# Nanobody design against DNA-binding protein Fis

Target, DNA-binding protein Fis: MFDQSMTSEALTVTTVTAQDQITQKPLRDSVKASLKNYLGQLNGQEVNDLYELVLAEVEQPLLDMIMQHTRGNQTKAANMMGINRGTLRKKLKKYGMN

Starting nanobody, numbered sequentially along the chain: QVQLQESGGGVVGPGGSLRLACAFSGRSFELLTMAWFRQTPGEERDFVAAISMTGKRTSYGDFVEGRFTITRDNAKNTVNLQMNFLKPEDTADYYCAAERKSISQPPQYYWGQGTQVTVSS

Backbone model:
Amino acid sequence: MFDQSMTSEALTVTTVTAQDQITQKPLRDSVKASLKNYLGQLNGQEVNDLYELVLAEVEQPLLDMIMQHTRGNQTKAANMMGINRGTLRKKLKKYGMN
Amino acid sequence: QVQLQESGGGVVGPGGSLRLACAFSGRSFELLTMAWFRQTPGEERDFVAAISMTGKRTSYGDFVEGRFTITRDNAKNTVNLQMNFLKPEDTADYYCAAERKSISQPPQYYWGQGTQVTVSS
Repeated sequence: MFDQSMTSEALTVTTVTAQDQITQKPLRDSVKASLKNYLGQLNGQEVNDLYELVLAEVEQPLLDMIMQHTRGNQTKAANMMGINRGTLRKKLKKYGMN
Repeated sequence: QVQLQESGGGVVGPGGSLRLACAFSGRSFELLTMAWFRQTPGEERDFVAAISMTGKRTSYGDFVEGRFTITRDNAKNTVNLQMNFLKPEDTADYYCAAERKSISQPPQYYWGQGTQVTVSS
């Protein structure tokens, strides 16, 4: 995190050990599990982009897989996702998929 | 493939202004927190300014005292530092930095090569 405390090479690199789990969990449970671990490891650190951070974790694989499924056809992809093409193009640009 | 390239440094008199730019090349600039740091020889890097992914939150080091403004342009993949009322104490190498946060992995940090700002009478 960039703030006043980052005055040296003492940037904190936290290694997170994820639990090894072979399962077909509901997506919402996987998100919740990841967030539980993340929030538990903050140790009082301030977080101010969490909504966008979590949203990106879901949107990127969604866009990736739907664009693969439609072989790059943006009209079909937008229809499958229930959003207009303009919105789809903005999201693709956001994640560098254009 | 990820690169940060600073520009806009130079020599200016006390009270002058400079505008630093940092160009990012790589994927997903909109998912990065961006910052500026500065360093004088023999000293540790000092935090100058940071700007959130959306640009809605900024923070500044105490020594900035309202003189600098950090902005970002997600369409151009750039972050800027407007520096006004420059003092000799602001003489340093200025570095652009980026943080890619993750809820499941440690954050990743990227650093530019730096651009020199010299304030002399």

All structures and binding outcomes here are computed predictions, not laboratory measurements.

## p.Ala97Asp + p.Lys101Arg

This variant scores about level with the starting nanobody, which remains the working design. In CDR3, Arg101 rests against target Leu53 as lysine does, plausibly because both have a long aliphatic stem, and position 97 has no lasting contact either way. Nearby, binder Ser102 gains a hydrogen bond to target Glu57, binder Met53 reaches target Leu53, and binder Ile103 trades that leucine for target Val54.

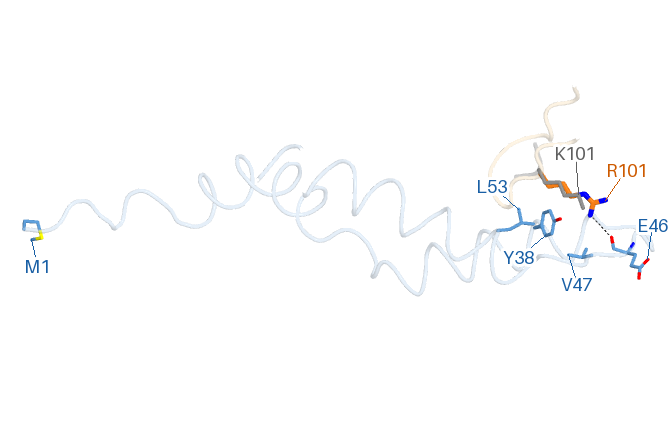
The p.Lys101Arg swap near target Tyr38 and Leu53, with the old side chain in gray, the new one in orange and target residues in blue. These views use one predicted model apiece and draw its polar contacts as dashes; only those that persist from model to model count as bonds in the text.

## p.Ser102Arg

The swap is predicted to be harmless but brings no gain, and is not kept. Like serine, arginine at this CDR3 position only grazes target Tyr38, Leu53 and Glu57. The pose shifts and binder Ile103 picks up target Val54, but the new positive charge forms no salt bridge.

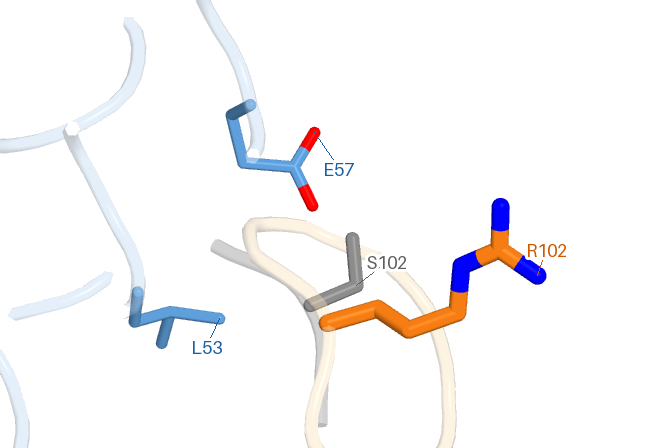
The p.Ser102Arg swap beside target Leu53 and Glu57.

## p.Met53Gly + p.Ser102Thr

This variant is predicted to bind more weakly and is dropped. In the working design, Met53 of CDR2 lies against target Asp49 and Glu52, and its backbone hydrogen bonds to that aspartate. Glycine removes the side chain and may loosen the loop, while threonine adds a branch at the lightly engaged position 102. The variant cannot be placed reliably on Fis, and either swap could be responsible.

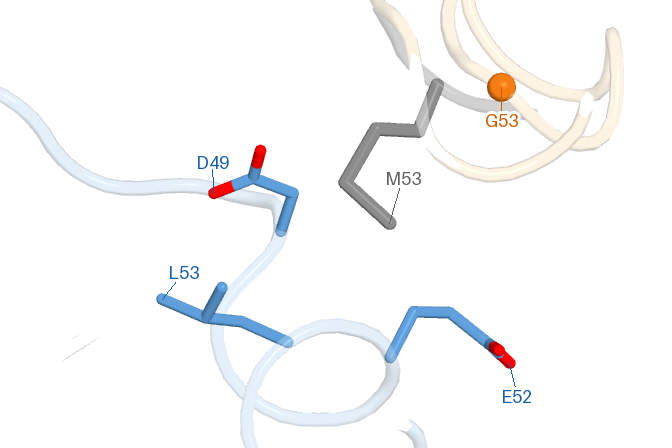
The p.Met53Gly swap with target Asp49, Glu52 and Leu53.

## p.Arg27Leu + p.Ser28Lys + p.Ser59Asp

Together these swaps score far below the working design and leave the binding mode uncertain. Before the change, CDR1 residues Arg27 and Ser28 hydrogen bond to the backbone of target Gly96 and Tyr95, respectively. A leucine side chain cannot make such a bond, and lysine is much longer than serine. That may explain the loss, although the new charge at binder position 59, previously out of steady contact, could also matter.

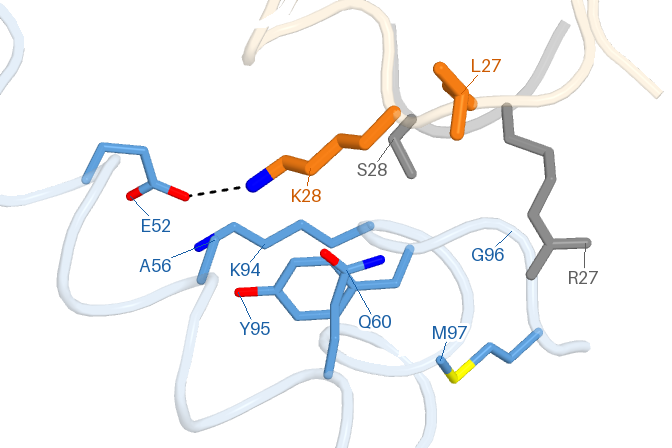
The p.Arg27Leu and p.Ser28Lys swaps near target Lys94, Tyr95 and Gly96.

## p.Pro106Tyr

The swap is predicted to be harmful, so proline stays. Pro106 in CDR3 has no stable contact with Fis, and no dependable complex emerges with tyrosine. The contacts do not explain the result; the aromatic ring may disturb the loop's shape.

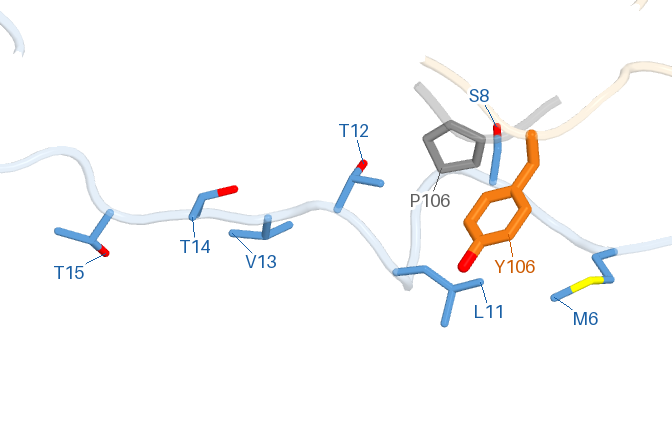
The p.Pro106Tyr swap with target Leu11, Thr12 and Val13.

## p.Thr33Ser

This variant is roughly equivalent by the score and is not adopted. Threonine and serine at this CDR1 position both just brush target Asp49, so the lost methyl group appears to contribute little.

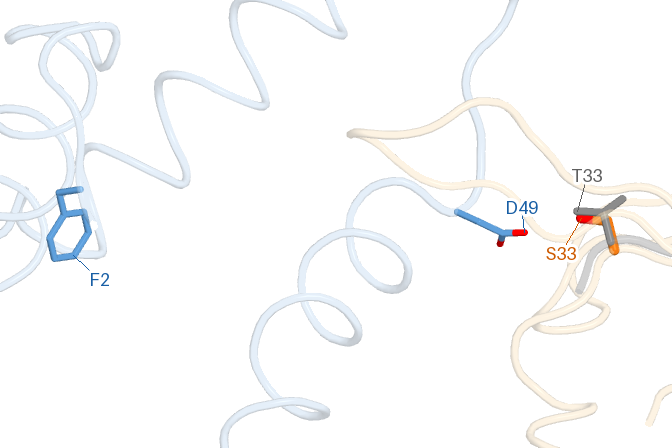
The p.Thr33Ser swap near target Phe2 and Asp49.

## p.Glu99Asp + p.Pro106Ser

The variant is predicted to bind much more weakly and is discarded. Neither original CDR3 residue holds on to the target, and the variant's placement is unresolved. Shortening the acid or releasing proline's backbone constraint might change how the loop presents its contact residues, but the effects cannot be separated.

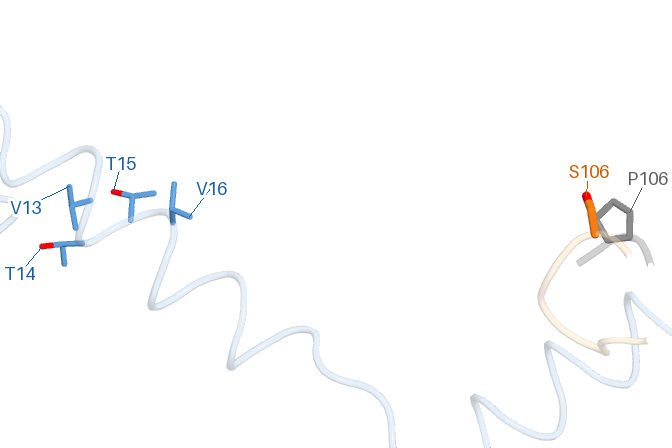
The p.Pro106Ser swap with target Val13 through Val16.

## p.Ile103Tyr

The tyrosine variant is inferior by the score, and isoleucine is retained. Binder Ile103 nestles among target Ser34, Tyr38, Leu53 and Glu57, a partly hydrophobic patch formed by helices. Tyrosine is longer and carries a polar tip, so it probably fits less well, though there is no trustworthy pose to show how.

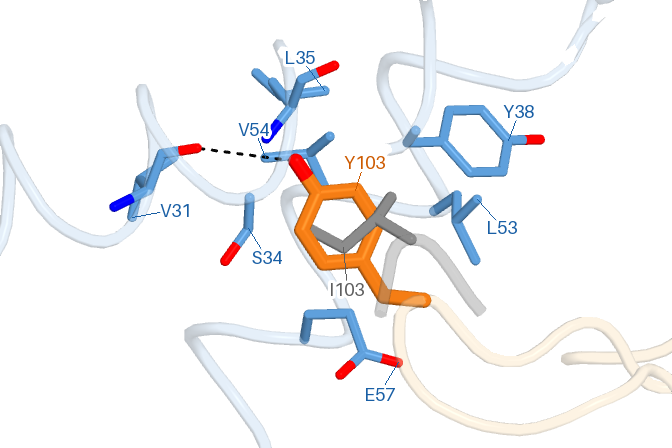
The p.Ile103Tyr swap among target Ser34, Tyr38, Leu53 and Glu57.

## p.Ser59Gly + p.Glu99Arg

This pair is predicted to be very harmful and is left behind. Neither Ser59 in CDR2 nor Glu99 in CDR3 engages Fis consistently, and the variant has no well-defined position on it. Both variants that replace Glu99 fare badly, hinting at a role in supporting the loop, but each includes another swap.

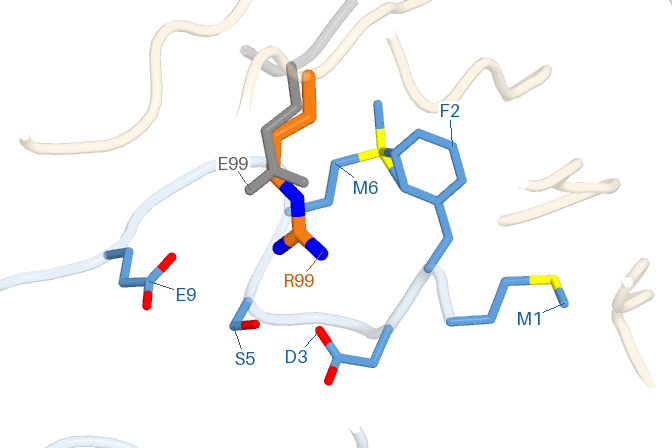
The p.Glu99Arg swap near target Met1, Phe2 and Asp3.

## p.Tyr109Phe

The variant scores about the same as the working design, which stands. Neither ring at this CDR3 position keeps contact with the target, consistent with the hydroxyl being dispensable.

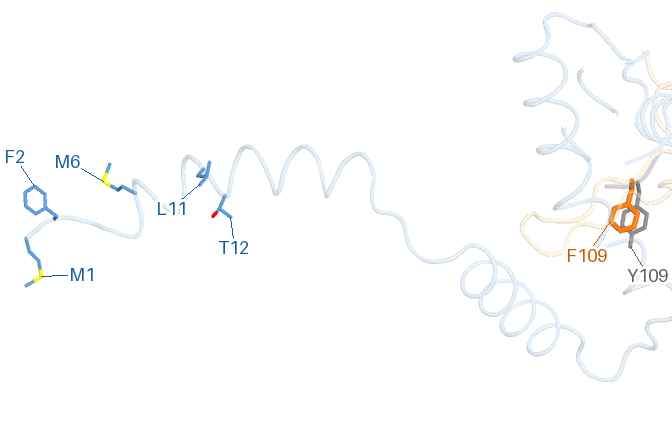
The p.Tyr109Phe swap with target Phe2, Met6 and Leu11.

## p.Ala35Phe

This swap is predicted to be harmless, without a benefit that would carry it forward. Binder position 35 has no persistent target contact as alanine or phenylalanine, so the added bulk supplies no new packing against Fis.

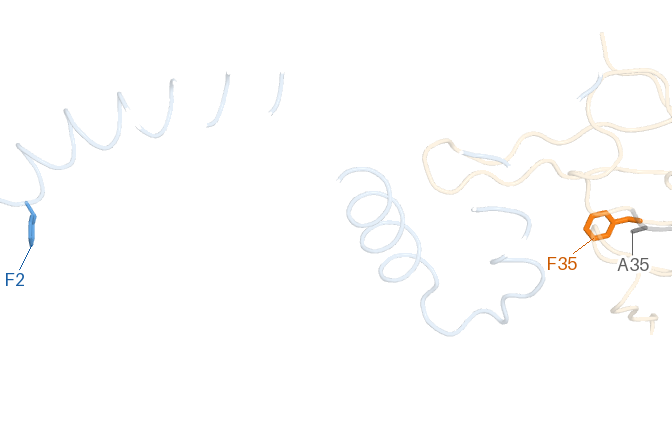
The p.Ala35Phe swap with target Phe2.

## p.Arg27Trp + p.Ser28Gly + p.Arg57His

This variant is predicted to bind more tightly and becomes the working design. CDR1 gives up the hydrogen bonds from Arg27 and Ser28 to the target backbone. Instead, binder Trp27 lies against target Tyr95 and Gly96, while binder Gly28 skims target Lys94. In CDR2, His57 preserves arginine's packing with target Asn48.

Elsewhere, binder Leu31 gains contact with target Lys94, and binder Ser102 hydrogen bonds to target Glu57. A broad ring next to a flexible glycine may suit the end of the target helix, but the gain belongs to the swaps as a set.

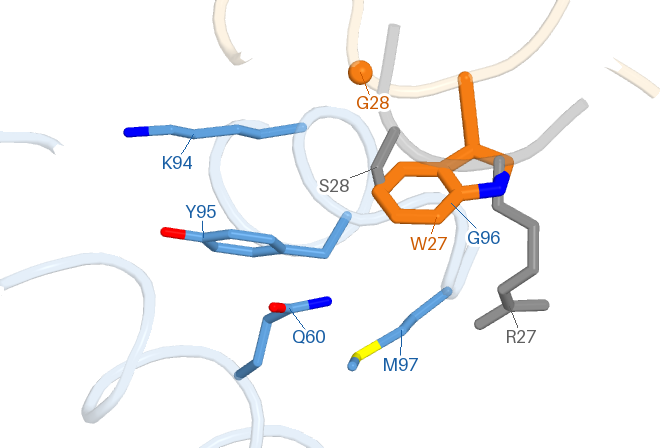
The p.Arg27Trp and p.Ser28Gly swaps beside target Lys94, Tyr95 and Gly96.

## p.Leu31Phe + p.Ile103Leu

The pair scores far below the new working design and is dropped. Binder Leu31 normally meets target Lys94 and Tyr95, and binder Ile103 meets target Tyr38, Leu53 and Glu57. Both replacements remain hydrophobic, yet no convincing complex is found, suggesting that size or branching matters at one or both sites.

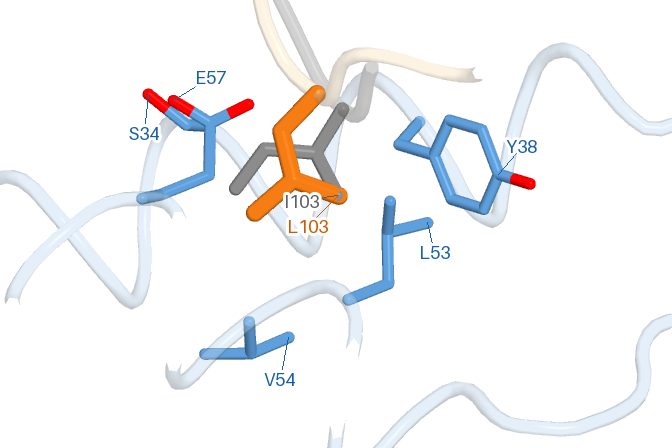
The p.Ile103Leu swap, with the variant laid onto the earlier design's pose, near target Tyr38, Leu53 and Glu57.

## p.Trp27Val + p.His57Lys + p.Ile103Trp

This combination is inferior by the score and is not kept. Binder Val27 retains target Gly96 but loses Tyr95, while binder Lys57 still reaches target Asn48. Binder Trp103 contacts target Ser34, Leu35, Val54 and Glu57, with a backbone hydrogen bond to the last, but leaves Tyr38 and Leu53.

Binder Lys101 also loses target Leu53, and binder Ser102 loses its hydrogen bond, although binder Thr54 gains target Glu52. Reduced CDR1 coverage and a rearranged CDR3 are both plausible costs.

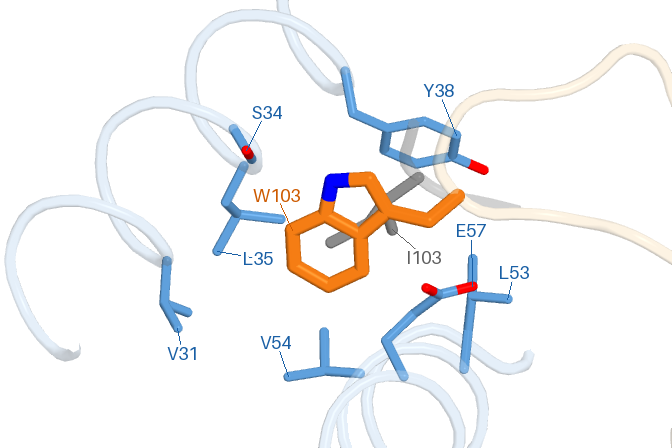
The p.Ile103Trp swap among target Ser34, Leu35, Val54 and Glu57.

## p.Met53Asn + p.Ser102Met

The variant is predicted to bind more weakly, leaving the working design unchanged. Binder Asn53 only grazes target Asp49 and Glu52, without methionine's packing or backbone hydrogen bond. Binder Met102 cannot reproduce serine's hydrogen bond to target Glu57; binder Ile103 bonds to that glutamate through its backbone but loses target Tyr38. Along with the earlier glycine variant, this suggests that Met53 is useful, though both also change position 102.

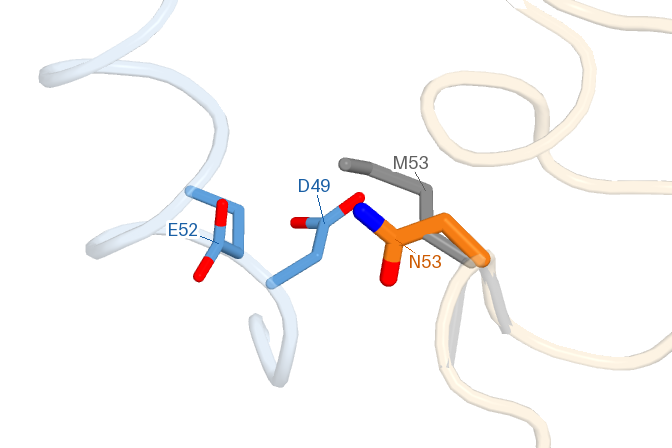
The p.Met53Asn swap, with the old binder laid onto the new pose, beside target Asp49 and Glu52.

## p.Ser102Arg

On the current background, this swap is predicted to be helpful and joins the working design. Binder Arg102 gives up serine's hydrogen bond to target Glu57 and touches that residue and target Tyr38 only lightly. The new contacts are in CDR2, where Thr54 settles against target Asp49 and forms a backbone hydrogen bond to it. The benefit may therefore be indirect. Since the same swap is neutral in the starting nanobody, its value appears to depend on the swaps adopted in between.

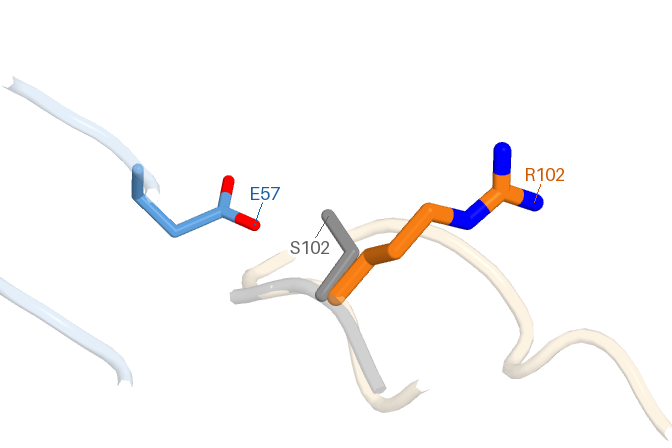
The p.Ser102Arg swap, with the old binder laid onto the new pose, near target Glu57.

## p.Trp27His + p.Met34Leu + p.Pro106Leu

This variant scores about level with the working design and is not adopted. The smaller ring of binder His27 keeps target Gly96 but loses Tyr95, and binder positions 34 and 106 still lack steady contacts. Meanwhile, target Glu57 gains packing and a salt bridge with binder Arg102, plus a backbone hydrogen bond with binder Ile103. Gains and losses may cancel. Leucine is tolerated at 106 here, so proline is not a strict requirement.

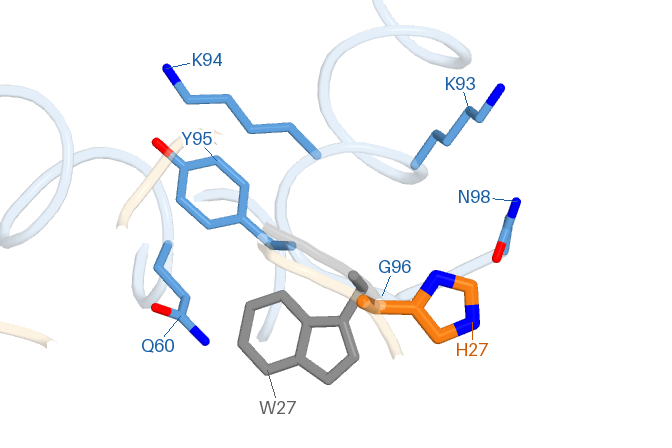
The p.Trp27His swap near target Lys94, Tyr95 and Gly96.

## p.Leu31Phe + p.Met34Leu + p.Tyr109Arg

The combination is far inferior by the score and is discarded. Binder Phe31 keeps target Lys94 and Tyr95 and adds Ala56, while binder positions 34 and 109 stay disengaged, so the contacts offer no explanation. Both variants carrying Phe31 suffer heavily, which makes the larger ring a suspect. However, exchanging an aromatic residue for a charged one at 109 could also unsettle CDR3.

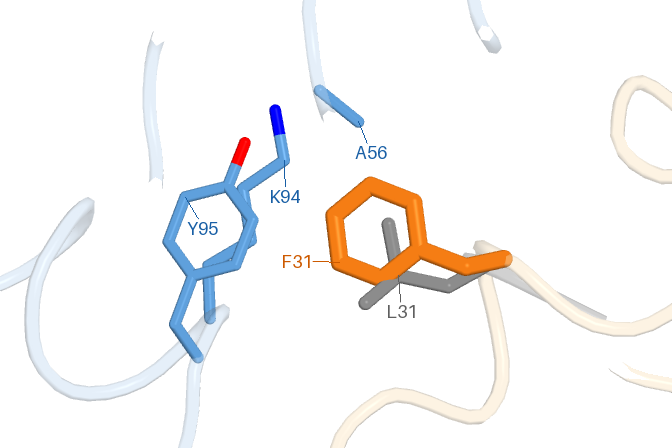
The p.Leu31Phe swap with target Ala56, Lys94 and Tyr95.

## p.Lys101Glu + p.Ser104Gly

This variant scores above the working design and replaces it. Binder Glu101 keeps lysine's contact with target Leu53 and adds packing and a hydrogen bond with target Tyr38; unlike lysine's charged amine, a carboxylate can accept a bond from a tyrosine hydroxyl. Binder Gly104 gives up serine's faint contacts with target Ser34, Asn37 and Tyr38.

The pose shifts, and target Glu57 gains packing and a salt bridge with binder Arg102 and a backbone hydrogen bond with binder Ile103. Those contacts also appear in an earlier neutral variant, so they may not suffice alone. The bond to target Tyr38 and glycine's flexibility could both contribute.

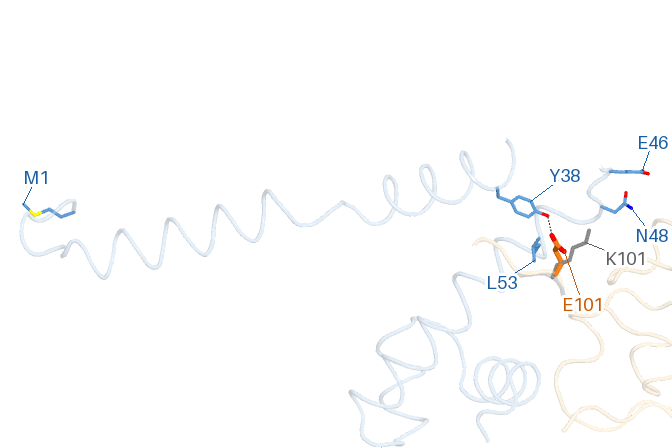
The p.Lys101Glu swap near target Tyr38 and Leu53.

## The resulting design

The best design overall carries p.Arg27Trp + p.Ser28Gly + p.Arg57His + p.Lys101Glu + p.Ser102Arg + p.Ser104Gly. It is predicted to bind far more tightly than the starting nanobody, and its interface is modelled with confidence.

Final sequence: QVQLQESGGGVVGPGGSLRLACAFSGWGFELLTMAWFRQTPGEERDFVAAISMTGKHTSYGDFVEGRFTITRDNAKNTVNLQMNFLKPEDTADYYCAAERERIGQPPQYYWGQGTQVTVSS

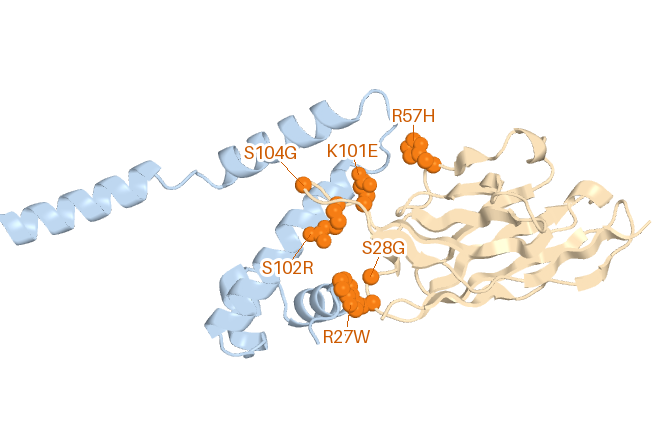
The whole final complex, with Fis in pale blue, the nanobody in pale orange and side chains that differ from the start as orange spheres.

## What Fis wants from a binder

In CDR3, the predictions favor a branched hydrophobic residue beside polar partners. Binder Ile103 fits among target Ser34, Tyr38, Leu53, Val54 and Glu57. Next to it, binder Glu101 offers a hydrogen bond acceptor to target Tyr38, and binder Arg102 offers a positive charge to target Glu57.

In CDR1, they favor an aromatic residue at 27, with tryptophan covering target Tyr95 and Gly96. Binder Gly28 makes a backbone-to-backbone hydrogen bond with target Lys94, against which binder Glu30 and the aliphatic Leu31 also pack.

In CDR2, the favored arrangement surrounds target Asp49 with hydrogen bonds from the binder's small hydroxyl residues, Ser52 and Thr54, and from the backbone at 53 and 54. The long side chain of binder Met53 covers target Asp49 and Glu52, while binder His57 meets target Asn48.

The predictions argue against tyrosine at binder position 103 or 106. On evidence from combined swaps only, they also discourage leucine or tryptophan at 103, phenylalanine at 31, shorter residues at 53 and replacing Glu99. A position without target contacts is not necessarily free to change, and a neutral swap can become favorable once the rest of the interface has changed.